Mutating a nanobody against a DksA/TraR zinc finger protein

The nanobody in this example covers a patch near the C-terminal end of a DksA/TraR C4-type zinc finger protein from Microbacterium. Short helices and loops there present leucine, valine and proline side chains among several arginines. All structures and binding outcomes described here are computational estimates, and none has been measured.

Target sequence: MDVDPTEGIEPDFAGFIADRRAALHERIGMLERQLEGIRRAREEWTDDEHDPEGSTLITEWSRAEGLRAEHLAELAELDRAQERLDAGRYGVCERCGTPLLPGRLRLRPAATLCVPCVDATRGGR

Starting nanobody sequence: QVQLQESGGGSVQPGGSLTLSCAASGYTGDIAEIGWFRQAPGKENEGVAAIDIDSGKAMYADSVKGRFTISRDNAKDTVYLRMNSLKPEDTAIYYCASLGSDRDTRGGTDYWGQGTQVTVSS

In silico complex, binder last:
């Protein structure tokens, strides 16, 4: 093959999607074990409604559940990315049809909008 | 962790030119795309241009095509937005952003600069 490995790298988006999905499954598994541990701790400490551990276990539960939900949502996005890849629609902006930049897809395989079409807010809100 | 800092904003008359800079520091090897966004008072944030750091390939919103040019330096740690033929509707706070490892389907909020004001007075 005559392609310079540092330039013109052929994107392997199927591989990127598979690797990202595997990493997410691993993280979700760790979070689910953490959530189970918190659940068991709460069962052993069926104490009064006094508030002190509410700040600890409830906070840890909420954080872990939020992260798990975030990872599950990303898996759903990767499933949709795989569907677009299988259908030959991957890598183009869904709003304007312009090809997405390859670096964007390497880091964000589920991206569906180019910068001019994306709704972006500084700091997330 | 990547840090971005804009500079080059200011006030110009219609038809004038400005060049904005976005300096990246930290783990800059993980930056693949830098985009410029702008927000005028009372308006939604708008993506105006983006550049692929490795290839230099660029894209532009229709509202700025032919007037704005995005580029990067040889070291790939500074991105420029040259803005020509400026109009009053280009008045906004301009932000650069790096699309790192975060999700972006809702406007990817990975790393953002503080913003630089561009004012085109009519």
């Amino acid at each position: 093959m005559d392609v310079d490995p540092t330039e013109g790298i052929e994107p392997d988006f199927a591989g990127f999607i598979a690797d990202r999905r595997a990493a997410l499954h691993e993280r979700i598994g760790m979070l689910e074990r953490q959530l189970e541990g918190i659940r068991r701790a709460r069962e052993e400490w069926t104490d009064d409604e006094h508030d002190p551990e509410g700040s600890t276990l409830i906070t840890e539960w909420s954080r872990a559940e939020g992260l798990r939900a975030e990872h599950l949502a990303e898996l759903a996005e990767l499933d949709r990315a795989q569907e677009r890849l299988d259908a030959g629609r991957y890598g183009v902006c869904e709003r304007c049809g312009t090809p997405l930049l390859p670096g964007r897809l390497r880091l964000r395989p589920a991206a569906t909008l180019c910068v001019p079409c994306v709704d972006a807010t500084r700091g997330g809100r | 962790q990547v840090q971005l800092q804009e500079s080059g904003g200011g006030s110009v008359q219609p038809g004038g030119s400005l060049t904005l800079s976005c300096a990246a520091s930290g783990y800059t090897g993980d930056i693949a795309e830098i985009g410029w966004f702008r927000q005028a008072p009372g308006k939604e944030n708008e993506g105006v241009a983006a550049i692929d750091i490795d290839s230099g390939k660029a894209m532009y919103a229709d509202s700025v095509k032919g007037r704005f040019t995005i580029s990067r330096d040889n070291a790939k740690d500074t991105v420029y937005l040259r803005m020509n033929s400026l109009k009053p509707e280009d008045t906004a706070i301009y932000y650069c952003a790096s699309l790192g490892s975060d999700r972006d389907t809702r406007g990817g909020t990975d790393y953002w600069g503080q913003g630089t004001q561009v004012t085109v007075s009519s």

Residues are numbered sequentially along each chain, without an antibody numbering scheme. Each candidate is made from and compared with the parent sequence, meaning the best design so far.

The first candidate carries A50Y and D52F in the binder's CDR2. A50 rests against target V115, while D52 lies against target L101 and P102 and hydrogen bonds to the backbone of G103. The pair comes out far behind in the prediction and is dropped. No reliable binding pose emerges. The aromatic rings may be too large, and phenylalanine cannot make that hydrogen bond, but the two effects cannot be separated.

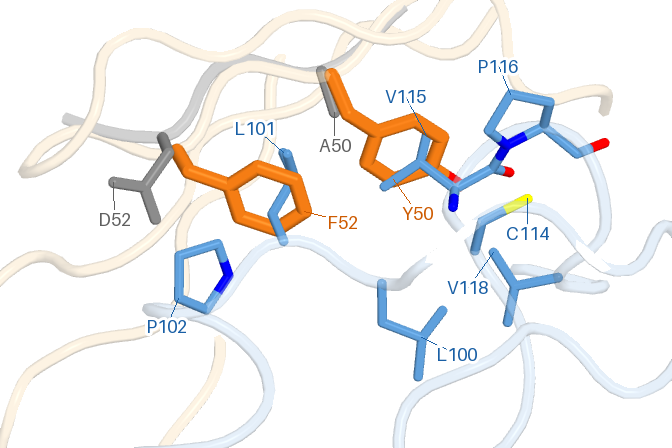
A50Y and D52F overlaid on the parent pose near target L101, P102 and V115, with old side chains gray, new ones orange and target residues blue. Only one of the repeated predictions is pictured each time, with dashes for its possible hydrogen bonds; the text counts only contacts that most of the models share.

Next come M59W in CDR2 and R106H in CDR3. Binder M59 sits against target L101 and C114, and binder R106 only grazes target D119. This candidate scores far below the parent sequence, which is kept. The complex cannot be modelled with confidence. Crowding by tryptophan is plausible, although the histidine may contribute.

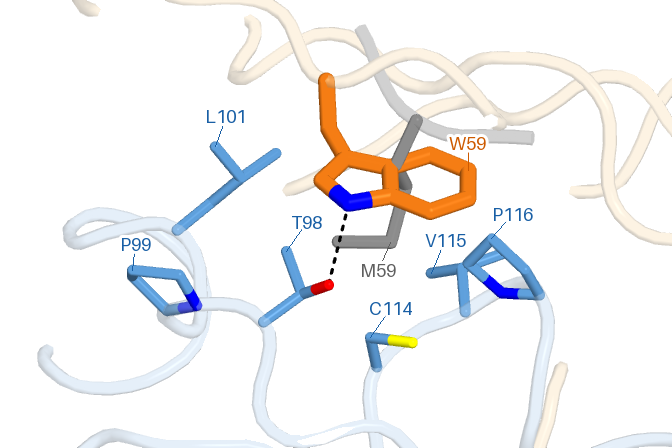
M59W beside target L101, C114 and P116.

D104A and G108Y change two CDR3 residues that have no consistent contact with the target. Together they are predicted to be helpful, and both enter the parent sequence. The pose shifts, and binder Y108 nestles against target R104, V115 and V118, hydrogen bonding to R104 and to the backbone of L113 and V115. Target R108 also gains a contact with binder L99 and a salt bridge with binder D110. Binder A104 remains without a steady partner. Tyrosine, with both a broad ring and a polar tip, seems the likelier source of the gain, though this candidate does not isolate it.

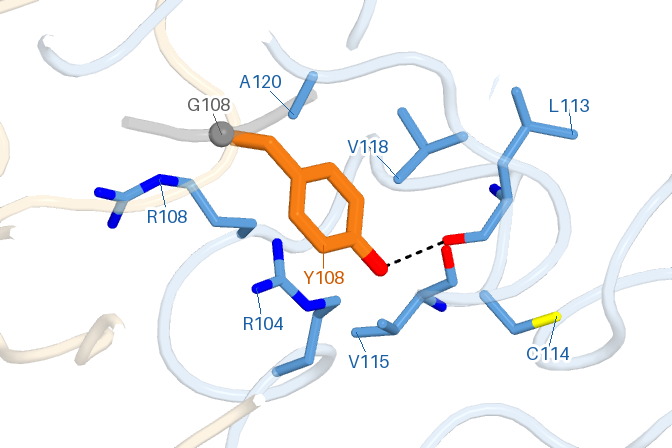
G108Y among target R104, L113, V115 and V118.

D52T alters the CDR2 aspartate that touches target L101 and P102 and bonds to the G103 backbone. The prediction puts it far behind, so aspartate stays. No dependable pose is found. Threonine is also small and polar, which suggests that the site depends on the particular shape or charge of a carboxylate.

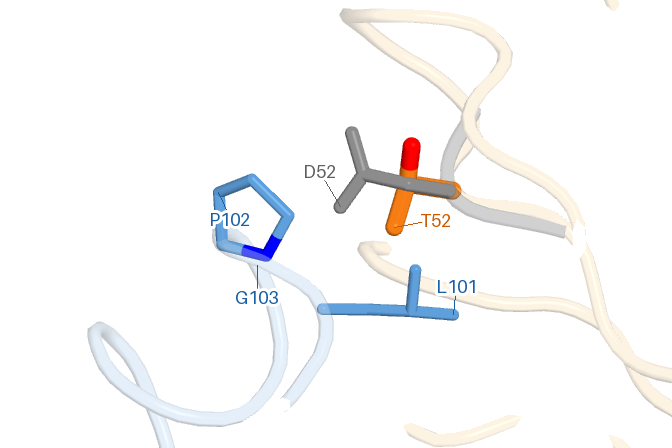
D52T overlaid on the parent pose beside target L101, P102 and G103.

In CDR3, G107W replaces a glycine that skims target R108, and D110Q replaces the aspartate that forms a salt bridge with it. The combination scores below the parent sequence and is set aside. Binder W107 reaches target R20, L24, R27 and H71, but Q110 hardly meets target R108, and binder Y108 loses part of its hold on target R104 and L113. The new contacts apparently do not repay these losses.

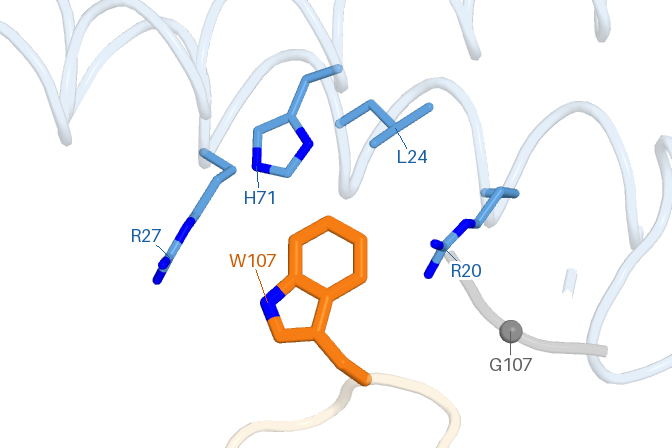
G107W near target R20, L24, R27 and H71, with the parent overlaid on the new pose.

M59Y changes only the CDR2 methionine, which in the current parent touches target L101, C114 and P116. It is predicted to be very harmful, and methionine is retained. The nanobody can no longer be placed reliably. Together with the tryptophan candidate, this suggests that a flexible chain fits here better than a rigid ring.

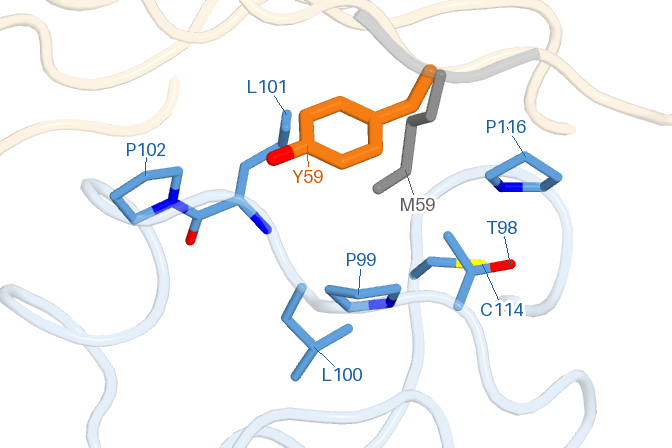
M59Y overlaid on the parent pose near target L101, C114 and P116.

G100K puts lysine at a CDR3 glycine that lightly touches target L107 and R108. It comes out far behind in the prediction and is not kept. The lysine merely brushes target L107, while the pose shifts and binder Y108 loses contacts with target R104 and L113. The loop may need glycine's small size or flexibility to seat its tyrosine.

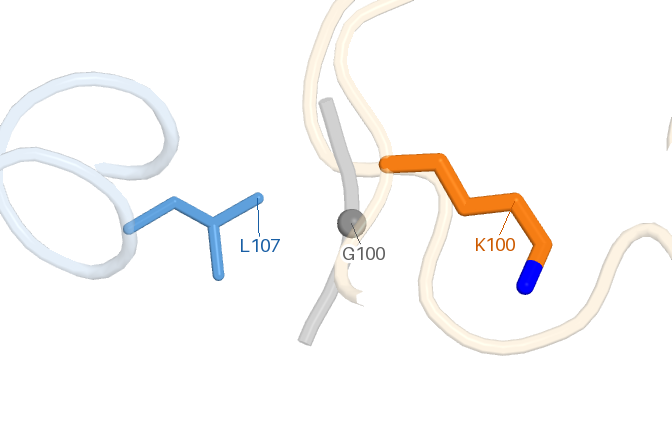
G100K beside target L107.

G107S gives a small polar side chain to the CDR3 glycine that skims target R108. This candidate scores above the parent sequence and takes its place. Serine makes no closer contact, but its neighbor, binder R106, gains a salt bridge with target E77. The benefit may be indirect, with serine favoring a loop shape that brings those charges together.

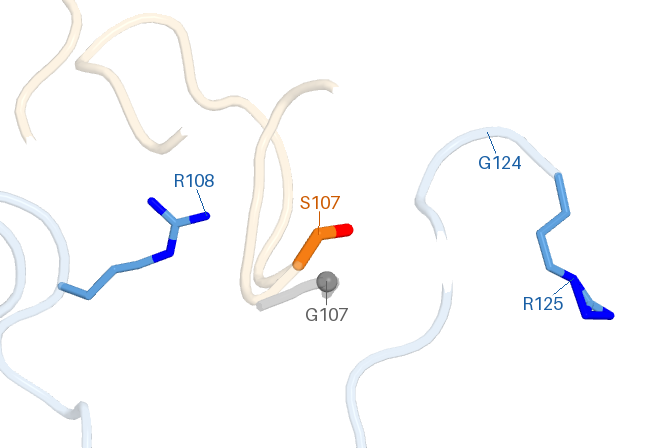
G107S near target R108, G124 and R125.

S101R changes a CDR3 serine that has only a glancing contact with target L107. The mutation is predicted to be harmful and is discarded. Binder R101 and L99 both settle against target L107, but the new arginine lies close to target R106, and binder A32 loses its contact with target G103. Repulsion between the arginines may add to the cost of fitting a larger residue.

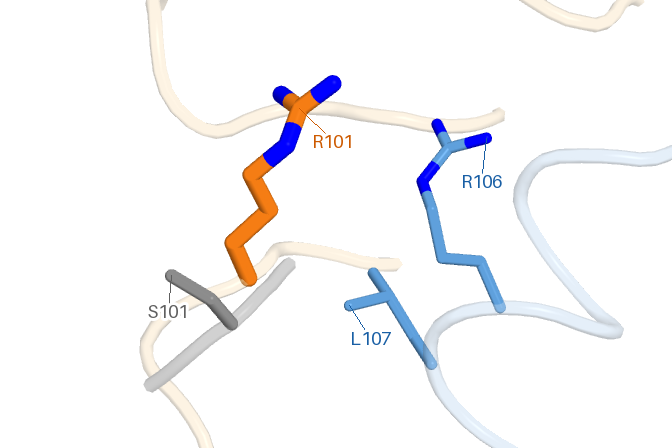
S101R beside target R106 and L107.

S101Y places an uncharged ring at the same serine, at the edge of target L107. It also scores below the parent sequence, so serine remains. The tyrosine hydrogen bonds to target R20 and some packing is gained elsewhere, but the salt bridge to target E77 is lost, as is a backbone hydrogen bond between binder Y108 and target R104. Charge alone therefore seems insufficient to explain this position, and bulk may disturb the loop.

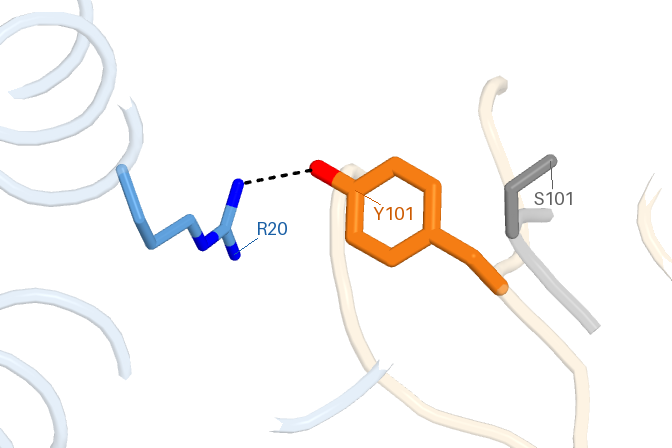
S101Y near target R20, with the parent overlaid on the new pose.

Another candidate combines M59T with Y108G. The methionine touches target L101 and C114, while the tyrosine now lies against target R104, V115, V118 and A120 and supplies hydrogen bonds. The pair falls far behind in the prediction and is dropped. It yields no trustworthy pose. Removing the ring probably empties a central part of the interface, though shortening binder residue 59 may matter too.

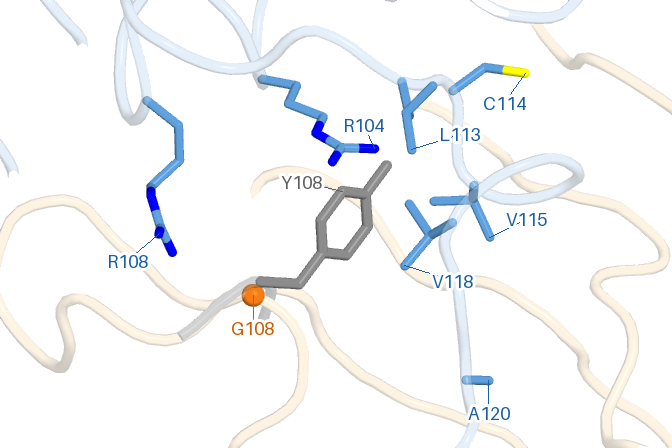
Y108G among target R104, V115, V118 and A120.

R106N replaces the CDR3 arginine that lies against target E74 and pairs with E77. It is predicted to be harmless but brings no gain, and the parent sequence stands. Asparagine keeps the contact with target E74 without the salt bridge. That bridge thus appears dispensable, which leaves the benefit of G107S unexplained by the contacts.

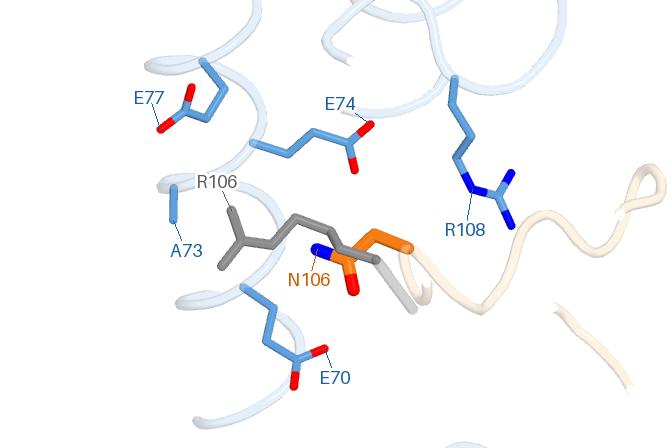
Binder R106N near target E74 and E77.

S101L and T109E alter CDR3 residues that graze target L107 and R104, respectively. The candidate comes out behind in the prediction, and neither mutation is kept. Leucine rests on target L107, but glutamate finds no steady partner, and contacts between binder K57 and target P102 and between binder L99 and target R104 disappear. This fits a preference for a small residue at binder position 101, although T109E may share the cost.

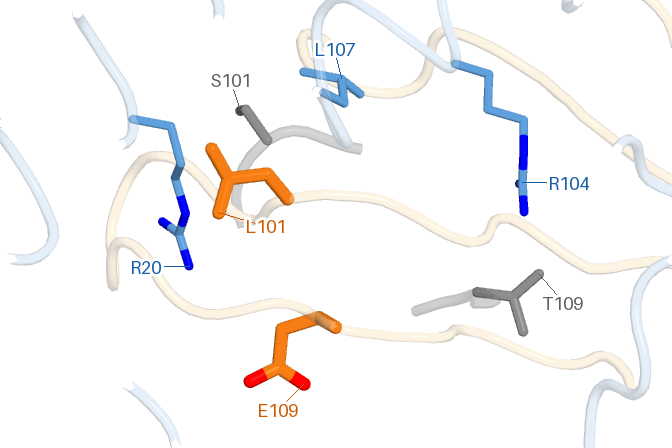
S101L and T109E with target R20, R104 and L107.

Y108R alone replaces the CDR3 tyrosine that packs against and hydrogen bonds to the target around R104 and V115. It is predicted to be very harmful and is dropped. The arginine scarcely reaches target V118, the pose shifts, and binder Y95 loses its packing against target R122. This isolates the importance of the tyrosine, for which a positive side chain is probably a poor substitute among the target's arginines.

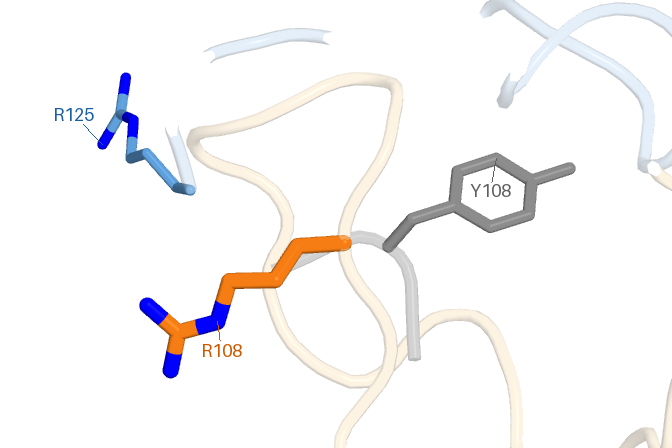
Y108R near target R125, with the parent overlaid on the new pose.

A104Q lengthens a CDR3 alanine that just reaches target R27 and H71. It scores about level with the parent sequence, which keeps alanine. Glutamine leans on target R27, and binder M59 gains a contact with target P116. This position seems peripheral enough that extra contact counts for little.

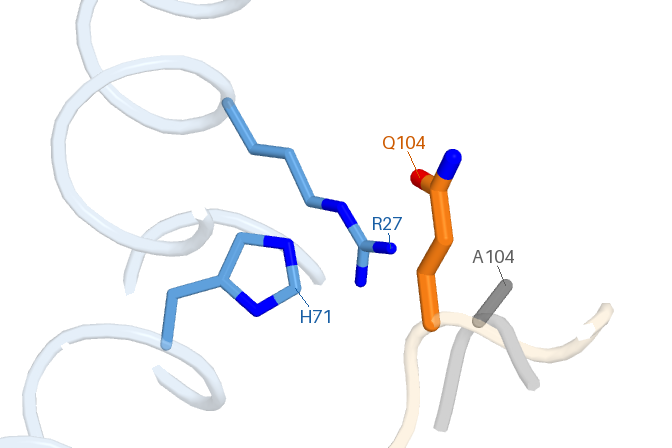
A104Q near target R27 and H71.

In CDR1, A32Y enlarges an alanine that sits against target G103 and L107. The prediction places it far behind, and it is rejected. Tyrosine touches the same residues, but binder Y108 loses a hydrogen bond to target R104 and its contact with A120. A methyl group probably allows a close approach to the target helix that a ring obstructs.

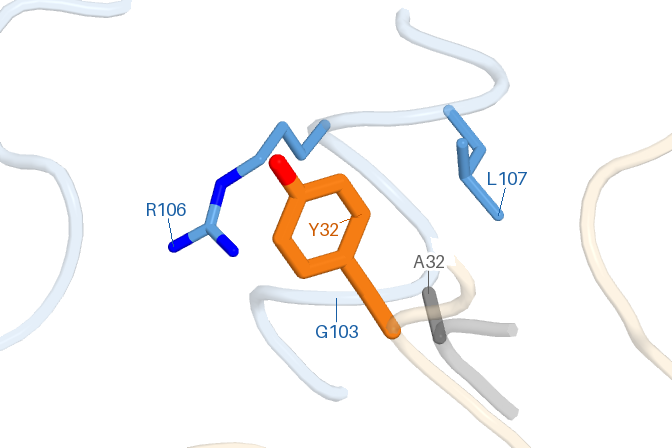
A32Y beside target G103, R106 and L107.

E33Y in CDR1 is paired with T109F in CDR3. Binder E33 lies against target L101 and R104 and forms a salt bridge with the latter, which binder T109 only brushes. The pair is predicted to be very harmful and is not carried forward. No convincing pose results. Loss of the charge pair is a likely cause, but either new ring could also crowd the site.

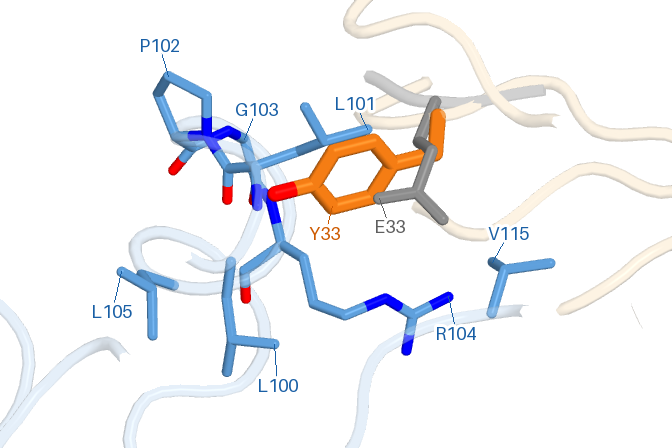
E33Y overlaid on the parent pose near target L101, R104 and V115.

E33I and Y108G together replace that same glutamate and the tyrosine that spans target R104, V115, V118 and A120. This candidate scores far below the parent sequence, which is unchanged. Its placement on the target is uncertain. Target R104 is deprived of its main partners at once, a likely reason for the drop, though neither mutation's share is known.

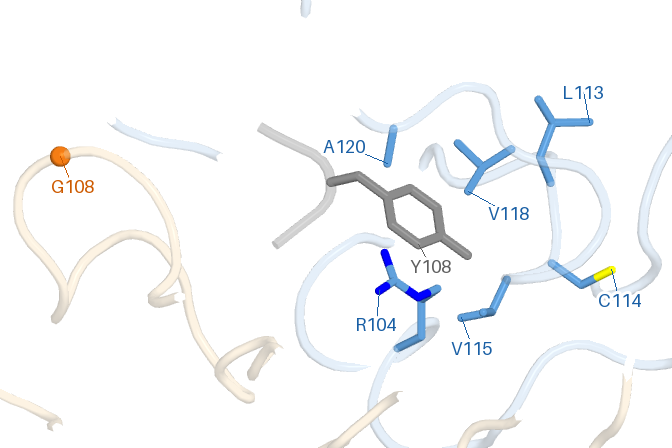
Y108G overlaid on the parent pose near target R104, V115 and V118.

The best design carries D104A, G107S and G108Y. It scores far above the starting nanobody, and its interface is predicted with moderate confidence.

Final sequence: QVQLQESGGGSVQPGGSLTLSCAASGYTGDIAEIGWFRQAPGKENEGVAAIDIDSGKAMYADSVKGRFTISRDNAKDTVYLRMNSLKPEDTAIYYCASLGSDRATRSYTDYWGQGTQVTVSS

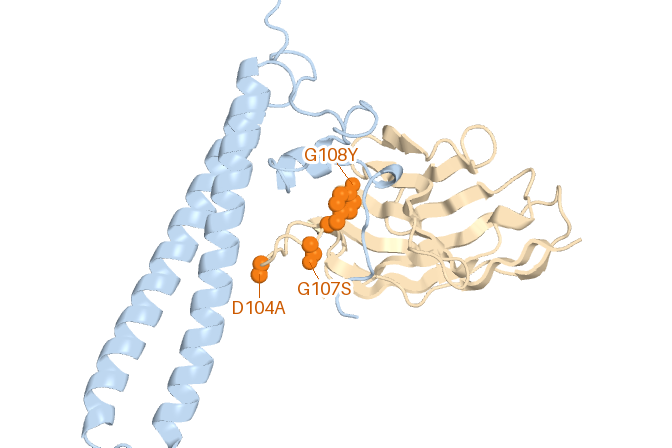
The whole final complex, with the target pale blue, the binder pale orange and side chains that differ from the start as orange spheres.

The predictions favor a binder built around target R104 and the nonpolar surface beside it. Tyrosine at binder position 108 covers target V115 and V118 while making hydrogen bonds, and binder F37 and W112 extend that cover over target A120. Acidic binder residues E33, D54 and D110 pair with target R104, R106 and R108, respectively. In CDR2, aspartate at 52 and flexible methionine at 59 are preferred against target L101. Small residues are favored at binder positions 32, 100 and 101, and probably 50, with serine preferred to glycine at 107, while 104 and 106 tolerate some change. The things to avoid are bulky rings where the chains already meet closely, positive charge beside the target's arginines, and peripheral contacts gained at the expense of binder Y108.